The target is a nuclear transport factor 2 family protein from Ferrovibrio.

Target sequence: MSRAVLDSYYAALRAGDFATLERLLTPDVCVQYDGPADVLPWSGRHDGFAGYRRFLTLVREALELVEMVPDATVTEGEWIVMMGRGVWRARSSGREIRVGSTNAFRFRDGLIAEYRVYTDTAAFAALLSSQ

Starting nanobody, numbered sequentially like the target: QVQLVESGGSLVQPGGSLRLSCAASGRTDDNYPMGWFRQAPGKEREFVAAIFRIGGFTNYADSAKGRFTLSRDNTKNTVYLQMNSLKPDDTAVYYCAATRLGRRYYDAEEYAYWGQGTQVTVSS

The two are predicted to dock like this:
């Protein structure tokens, strides 16, 4: 159940299908991204689908995901945690970085209720602070 | 155990398109990738593309980027390789592969299961 929802989530994300994304999230979904908000404006907590959409828009305006290799998943209780490696390109400069990331999804009633991102925010901050 | 059956290999003209299919049977809900490799006469088997089960992420060899698209039909346990703008250098036997380990998706040695191959010939 939760695995299939996560697969649908990523498919909708790739397609830019916000109607499907909204149906896969709980109404009270929250996104947490710990980072320096002055250079990574999507940092912090984002609530509801409107908050989720703003988070995604800010990331996509600044960055392009060039490559993603999911290394492992861990399931614990209501959480599915995907550990992976990605290559990201800054749209402003065309510069790229390779970073690891952990994307943690908490499920409630078969929908995504919480999304937490852990990654090398220092590397992203350096990428986007270029002269 | 996974069994892989490729289909769709054919003779096509340069600039043409072809879609390869790889139907998987047996246990197919692992977290590991399915991929396409190819081997031209006198050359080593080389990576073409891989698709991961969780998230559906795809990765391509440089020679395939922009021309080939790998996709998956979860309801049929089938992956598809859409090949466009084909060149004579794309002539090869194309192999579908599946693995239980996904770390080096570009490395044939990481793949435990292989199809028998399907011939693609791009002839001017």
């Amino acid at each position: 159940m939760s695995r299939a929802v996560l697969d649908s989530y990523y498919a909708a994300l790739r397609a830019g299908d916000f109607a499907t994304l909204e149906r896969l999230l709980t109404p009270d979904v929250c996104v947490q991204y710990d980072g320096p908000a002055d250079v990574l404006p999507w940092s912090g907590r984002h609530d509801g689908f409107a908050g989720y959409r703003r988070f995604l828009t800010l990331v996509r305006e600044a960055l392009e995901l060039v490559e993603m290799v999911p290394d492992a998943t861990v399931t614990e209780g209501e959480w599915i945690v995907m550990m992976g490696r990605g290559v990201w390109r800054a749209r402003s400069s065309g510069r790229e970085i390779r970073v690891g990331s952990t994307n943690a999804f908490r499920f409630r009633d078969g929908l995504i209720a919480e999304y937490r991102v852990y990654t090398d925010t220092a590397a992203f901050a350096a990428l986007l602070s270029s002269q | 155990q996974v069994q892989l059956v490729e289909s769709g290999g054919s003779l096509v003209q340069p600039g043409g398109s072809l879609r390869l299919s790889c139907a998987a049977s047996g246990r197919t809900d692992d977290n590991y990738p399915m991929g396409w490799f190819r081997q031209a006469p006198g050359k080593e088997r080389e990576f073409v593309a891989a698709i991961f089960r969780i998230g559906g992420f795809t990765n391509y060899a440089d020679s395939a980027k922009g021309r080939f698209t790998l996709s998956r039909d979860n309801t049929k346990n089938t992956v598809y390789l859409q090949m466009n703008s084909l060149k004579p250098d794309d002539t090869a036997v194309y192999y579908c592969a599946a693995t239980r380990l996904g770390r080096r998706y570009y490395d044939a040695e990481e793949y435990a299961y292989w199809g028998q191959g399907t011939q693609v010939t791009v002839s001017s």

All structures and outcomes here are computed rather than measured, so every statement about binding is a prediction from a modeled interface.

## Round 1: F57Y/N59S

Both substitutions fall in the binder's CDR2, where F57 rests against target Y10, M68, P70 and M82, and N59 hydrogen-bonds to the M68 backbone. The pair is predicted to be strongly deleterious, so the starting design remains the current lead. No reliable binding pose emerges. Burying a hydroxyl in a greasy patch could be costly, as could losing the hydrogen bond.

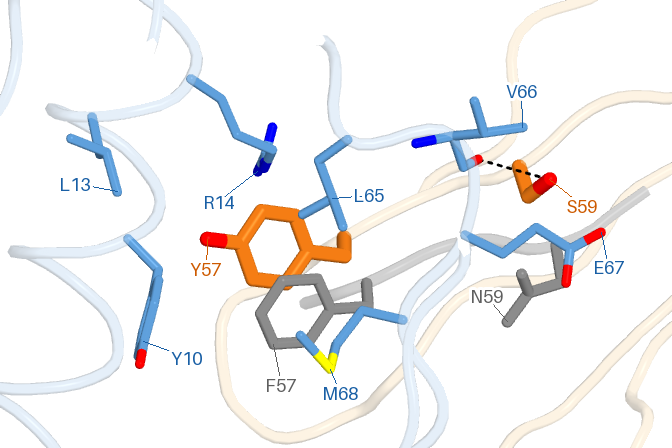
F57Y/N59S near target Y10 and M68, with old side chains gray, new ones orange and target residues blue. Dashes in these pictures mark polar contacts in a single prediction; the text follows the consensus of the predictions, so the two can differ.

## Round 2: F52V/F57W

This round shrinks CDR2's F52, which lies against target V69 and P70, and enlarges the nearby F57. Predicted affinity is far lower than the current lead's. The variant cannot be placed with confidence, but valine may fall short of the surface while tryptophan crowds it.

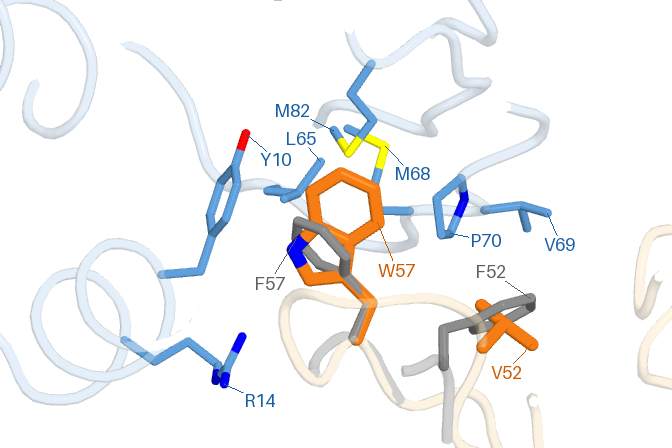
F52V/F57W laid onto the earlier pose, beside target Y10, V69 and P70.

## Round 3: D29E/F52L

D29 in CDR1 has no steady partner on the target, whereas binder F52 covers V69 and P70. The calculation strongly disfavors the pair and yields no dependable pose. Leucine is still hydrophobic, so the flat shape of the ring may matter, although D29E could also contribute.

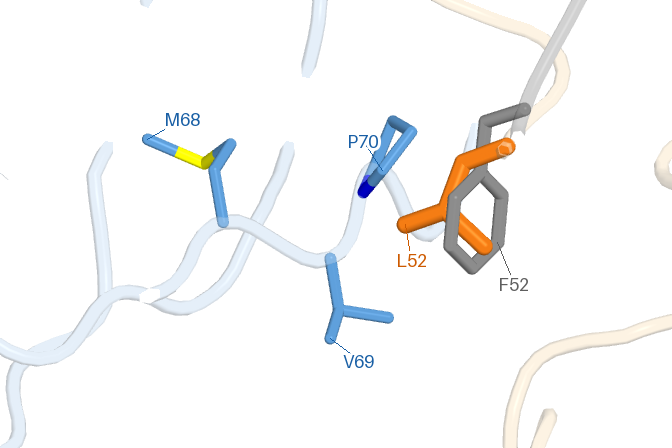
F52L laid onto the earlier pose, beside target M68, V69 and P70.

## Round 4: P33A/D107A

Alanine replaces P33 in CDR1 and D107 in CDR3, neither of which consistently touches the target. The change is predicted to be beneficial, and both substitutions enter the current lead. The alanines make no steady contact either, though binder I54 now reaches target A72. The contacts do not readily explain the gain; a subtle change in loop shape is one possibility.

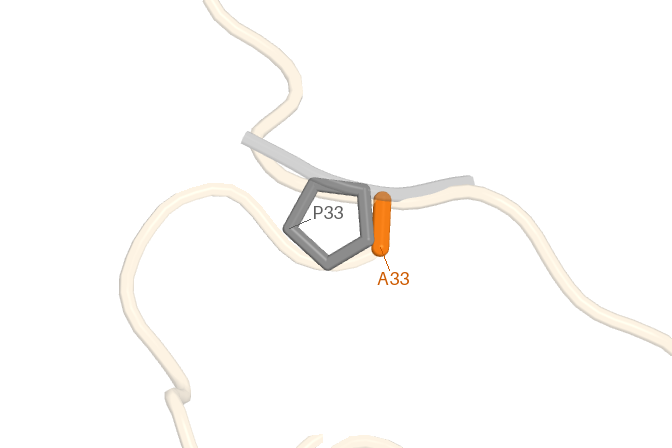
P33A, with no target residue close enough to be drawn.

## Round 5: G55I/G56A

Two CDR2 glycines acquire side chains. The G55 backbone hydrogen-bonds to target D7 and R14, and G56 grazes R14. The result is a large predicted loss, with no trustworthy pose. Glycine allows tight turns and close approach, so side chains here may distort the loop or push it off the target's helix.

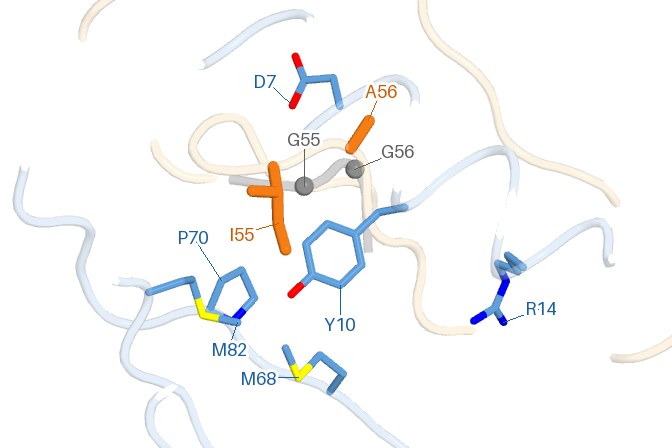
G55I/G56A near target D7, Y10 and R14.

## Round 6: F52S/G55R

Serine replaces the binder ring that covers target V69 and P70, and arginine replaces the glycine bonded to target D7 and R14. Together they are predicted to be severely damaging. Without a credible pose, the cause is a guess: lost hydrophobic contact, a bulky positive charge near R14, or both.

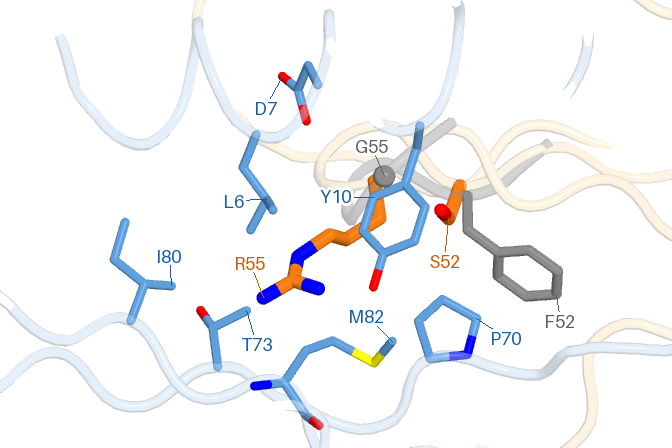
F52S/G55R laid onto the earlier pose, near target D7, Y10 and P70.

## Round 7: F52L/F57Y

The two CDR2 phenylalanines, which share target P70, become leucine and tyrosine. Predicted affinity falls far below the current lead's, and the binder's placement is uncertain. Both changes are chemically conservative, which suggests that this patch needs a close fit from at least one of the rings.

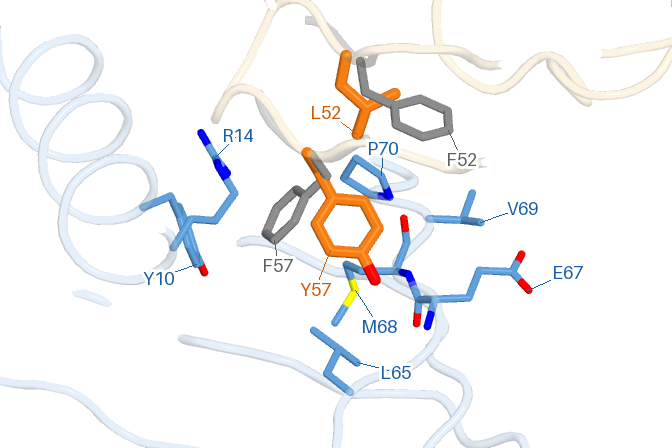
F52L/F57Y laid onto the earlier pose, near target Y10, M68, V69 and P70.

## Round 8: F52D/F57Y

F57Y now accompanies an aspartate at binder position 52, where the ring has been covering target V69 and P70. This pair is heavily disfavored by the calculation, again without a reliable pose. A carboxylate is a poor match for a nonpolar surface. Every variant lacking F52 has fared badly, though none changes it alone.

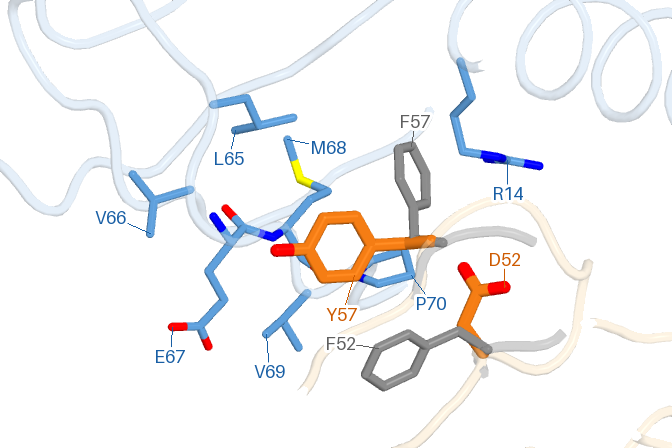
F52D/F57Y laid onto the earlier pose, near target M68, V69 and P70.

## Round 9: T28I/R53F

T28 in CDR1 makes no lasting contact, while R53 in CDR2 sits near target R3, another positive charge. The pair is predicted to be advantageous and is carried into the current lead.

I28 has no steady contact, and F53 only brushes target D7, but the pose shifts. Binder D30 now lies against target R3 and forms a salt bridge with it, and binder N31 hydrogen-bonds to T73. In exchange, binder I54 leaves A72 and N59 loses its bond to M68. Since the new side chains touch so little, relief of charge repulsion is a plausible reason, though T28I may share the credit.

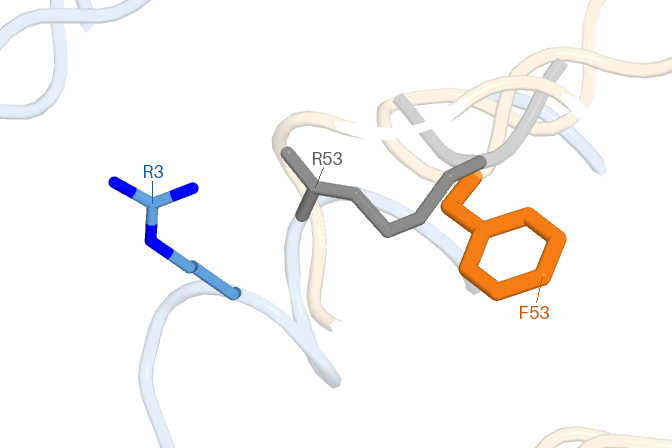
R53F near target R3.

## Round 10: I54M/G56W

In CDR2, I54 sits against target P70, T73 and M82, and G56 lightly touches R14. A large predicted loss follows, leaving the current lead unchanged.

M54 contacts target R3, L6, D7 and I80 instead. W56 lies on Y10 and M82, with its backbone bonded to R14. Binder F57 loses Y10, G55 loses its bond to D7, and N31 switches its bond to the T73 backbone. The tryptophan may be displacing its neighbors, so that the new contacts cost more than they return.

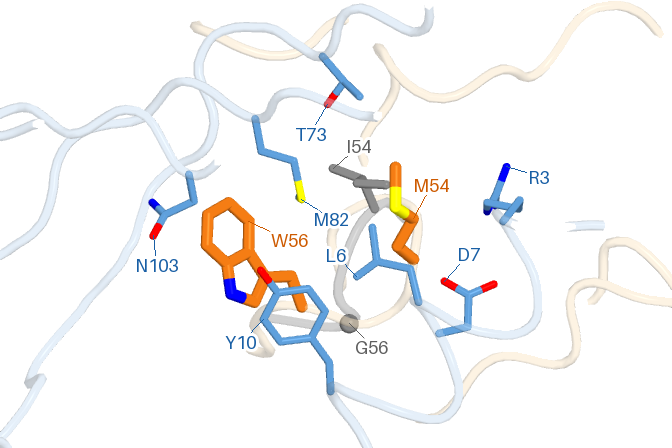
I54M/G56W among target L6, D7, Y10 and M82.

## Round 11: D30L/I54Y

Leucine replaces D30, the CDR1 salt-bridge partner of target R3, and tyrosine replaces I54 over target P70, T73 and M82. Predicted affinity is higher, and this variant becomes the current lead.

L30 nestles against target R3, T73 and I80. Y54 keeps the isoleucine's partners, adds L6 and Y10, and hydrogen-bonds to Y10. Binder N31 gains a bond to the T73 backbone, while G55 loses its bond to D7 and F57 leaves M82. Broader nonpolar burial, with a partner for the tyrosine hydroxyl, probably outweighs these losses and the missing salt bridge. Neither substitution is tested alone.

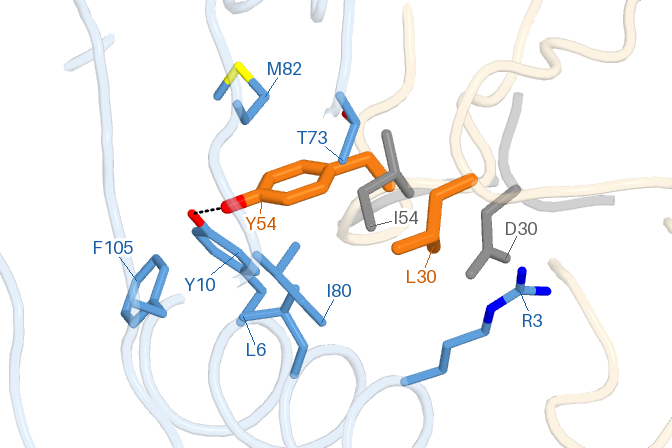
D30L/I54Y among target R3, L6, Y10, T73 and I80.

## Round 12: Y54A/L101S

Binder Y54 spans the target's helix at L6 and Y10 and its sheet at P70, T73 and M82, while L101 in CDR3 touches target A72. Trimming both is predicted to be strongly deleterious. A54 retains only P70 and M82, and S101 has no steady contact. Lost packing at either site could be responsible, along with the lost bond to Y10.

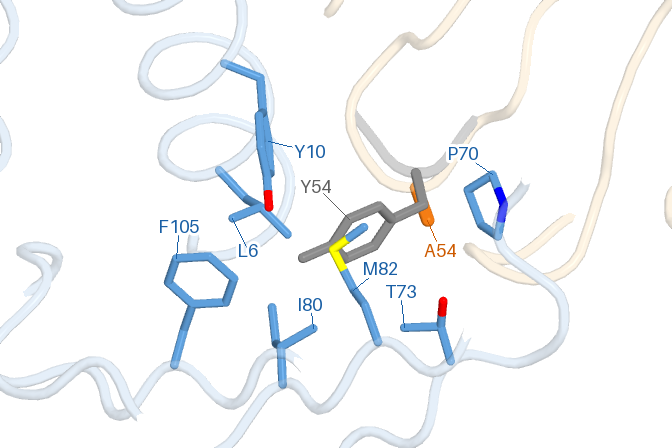
Y54A near target L6, Y10, P70 and M82.

## Round 13: Y54A/R103K

The same tyrosine is trimmed alongside a change at CDR3's R103, which leans on target D71 and makes a backbone hydrogen bond to R85. Predicted affinity is far lower than the current lead's. A54 again reaches only P70 and M82, and K103 holds no steady contact, although binder F57 regains M82. Two large losses sharing Y54A point to the tyrosine's importance without isolating it.

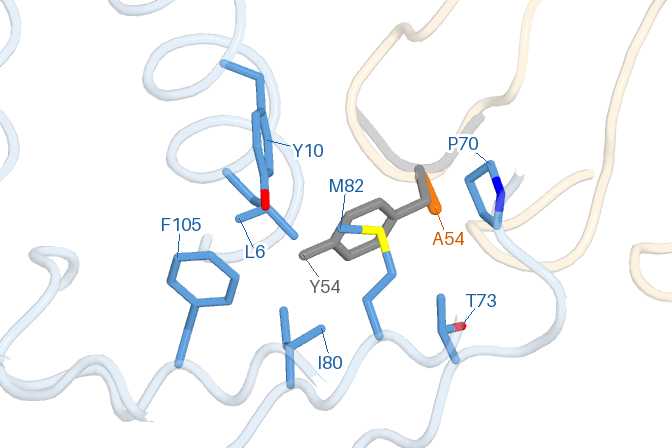
Y54A beside target Y10, P70, T73 and M82.

## Round 14: L101F/Y105L

Both positions lie in CDR3, with L101 against target A72 and Y105 against V69. The calculation strongly disfavors the pair and cannot place the binder with confidence. Phenylalanine may be too bulky at the first site, or leucine a poor substitute for the ring at the second.

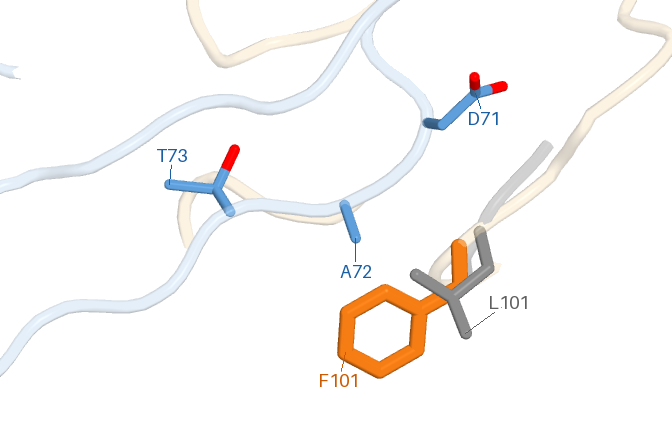
L101F laid onto the earlier pose, near target D71, A72 and T73.

## Round 15: D29E/Y105R

D29 in CDR1 now just grazes target R3, and Y105 in CDR3 covers V69. These substitutions are predicted to be highly damaging, and the current lead stands. No convincing pose is found. Both variants lacking Y105 fare badly, consistent with a preference for a ring over V69, but D29E also appears only in losing pairs.

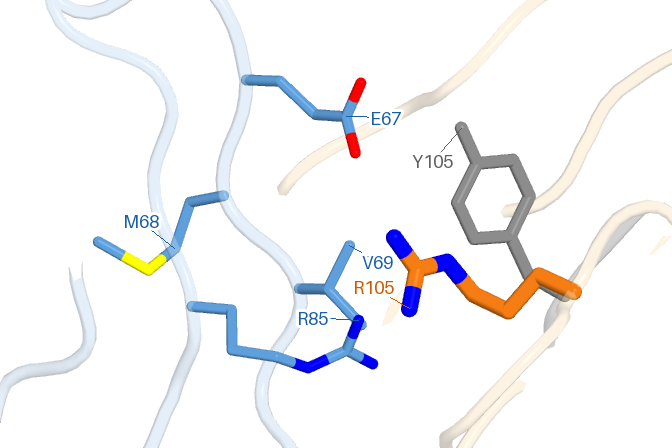
Y105R laid onto the earlier pose, near target E67, V69 and R85.

## The resulting design

The best design overall comes from round 11. It carries T28I/D30L/P33A/R53F/I54Y/D107A, has a confidently modeled interface, and is predicted to bind far better than the start.

Final sequence: QVQLVESGGSLVQPGGSLRLSCAASGRIDLNYAMGWFRQAPGKEREFVAAIFFYGGFTNYADSAKGRFTLSRDNTKNTVYLQMNSLKPDDTAVYYCAATRLGRRYYAAEEYAYWGQGTQVTVSS

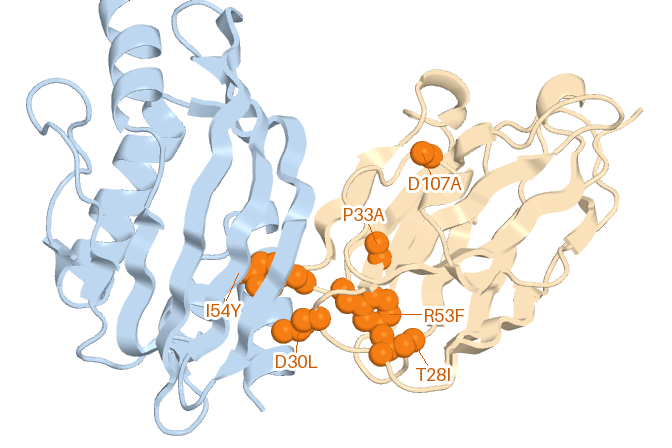
The final complex, with the target pale blue, the binder pale orange and side chains that differ from the start as orange spheres.

The predictions favor an aromatic CDR2 gathered around target P70. Binder F52 also covers V69, F57 meets Y10 and M68, and Y54 bridges helix and sheet while hydrogen-bonding to Y10. Glycines at binder positions 55 and 56 appear to suit the loop, with the G55 backbone bonded to target R14.

Around this core, the favored CDR1 offers a hydrophobic L30 to target R3, T73 and I80, and a polar N31 to the T73 backbone. CDR3 places L101 on target A72, R103 by D71 and R85, and the Y105 ring on V69. The binder's framework R72 adds a salt bridge to target D7.

Because all substitutions come in pairs, advice on any single position is an inference. With that caution, the predictions favor avoiding a positive charge at binder position 53 near target R3, and they disfavor replacing F52 or F57, adding side chains at 55 and 56, trimming Y54, or disturbing the CDR3 contacts.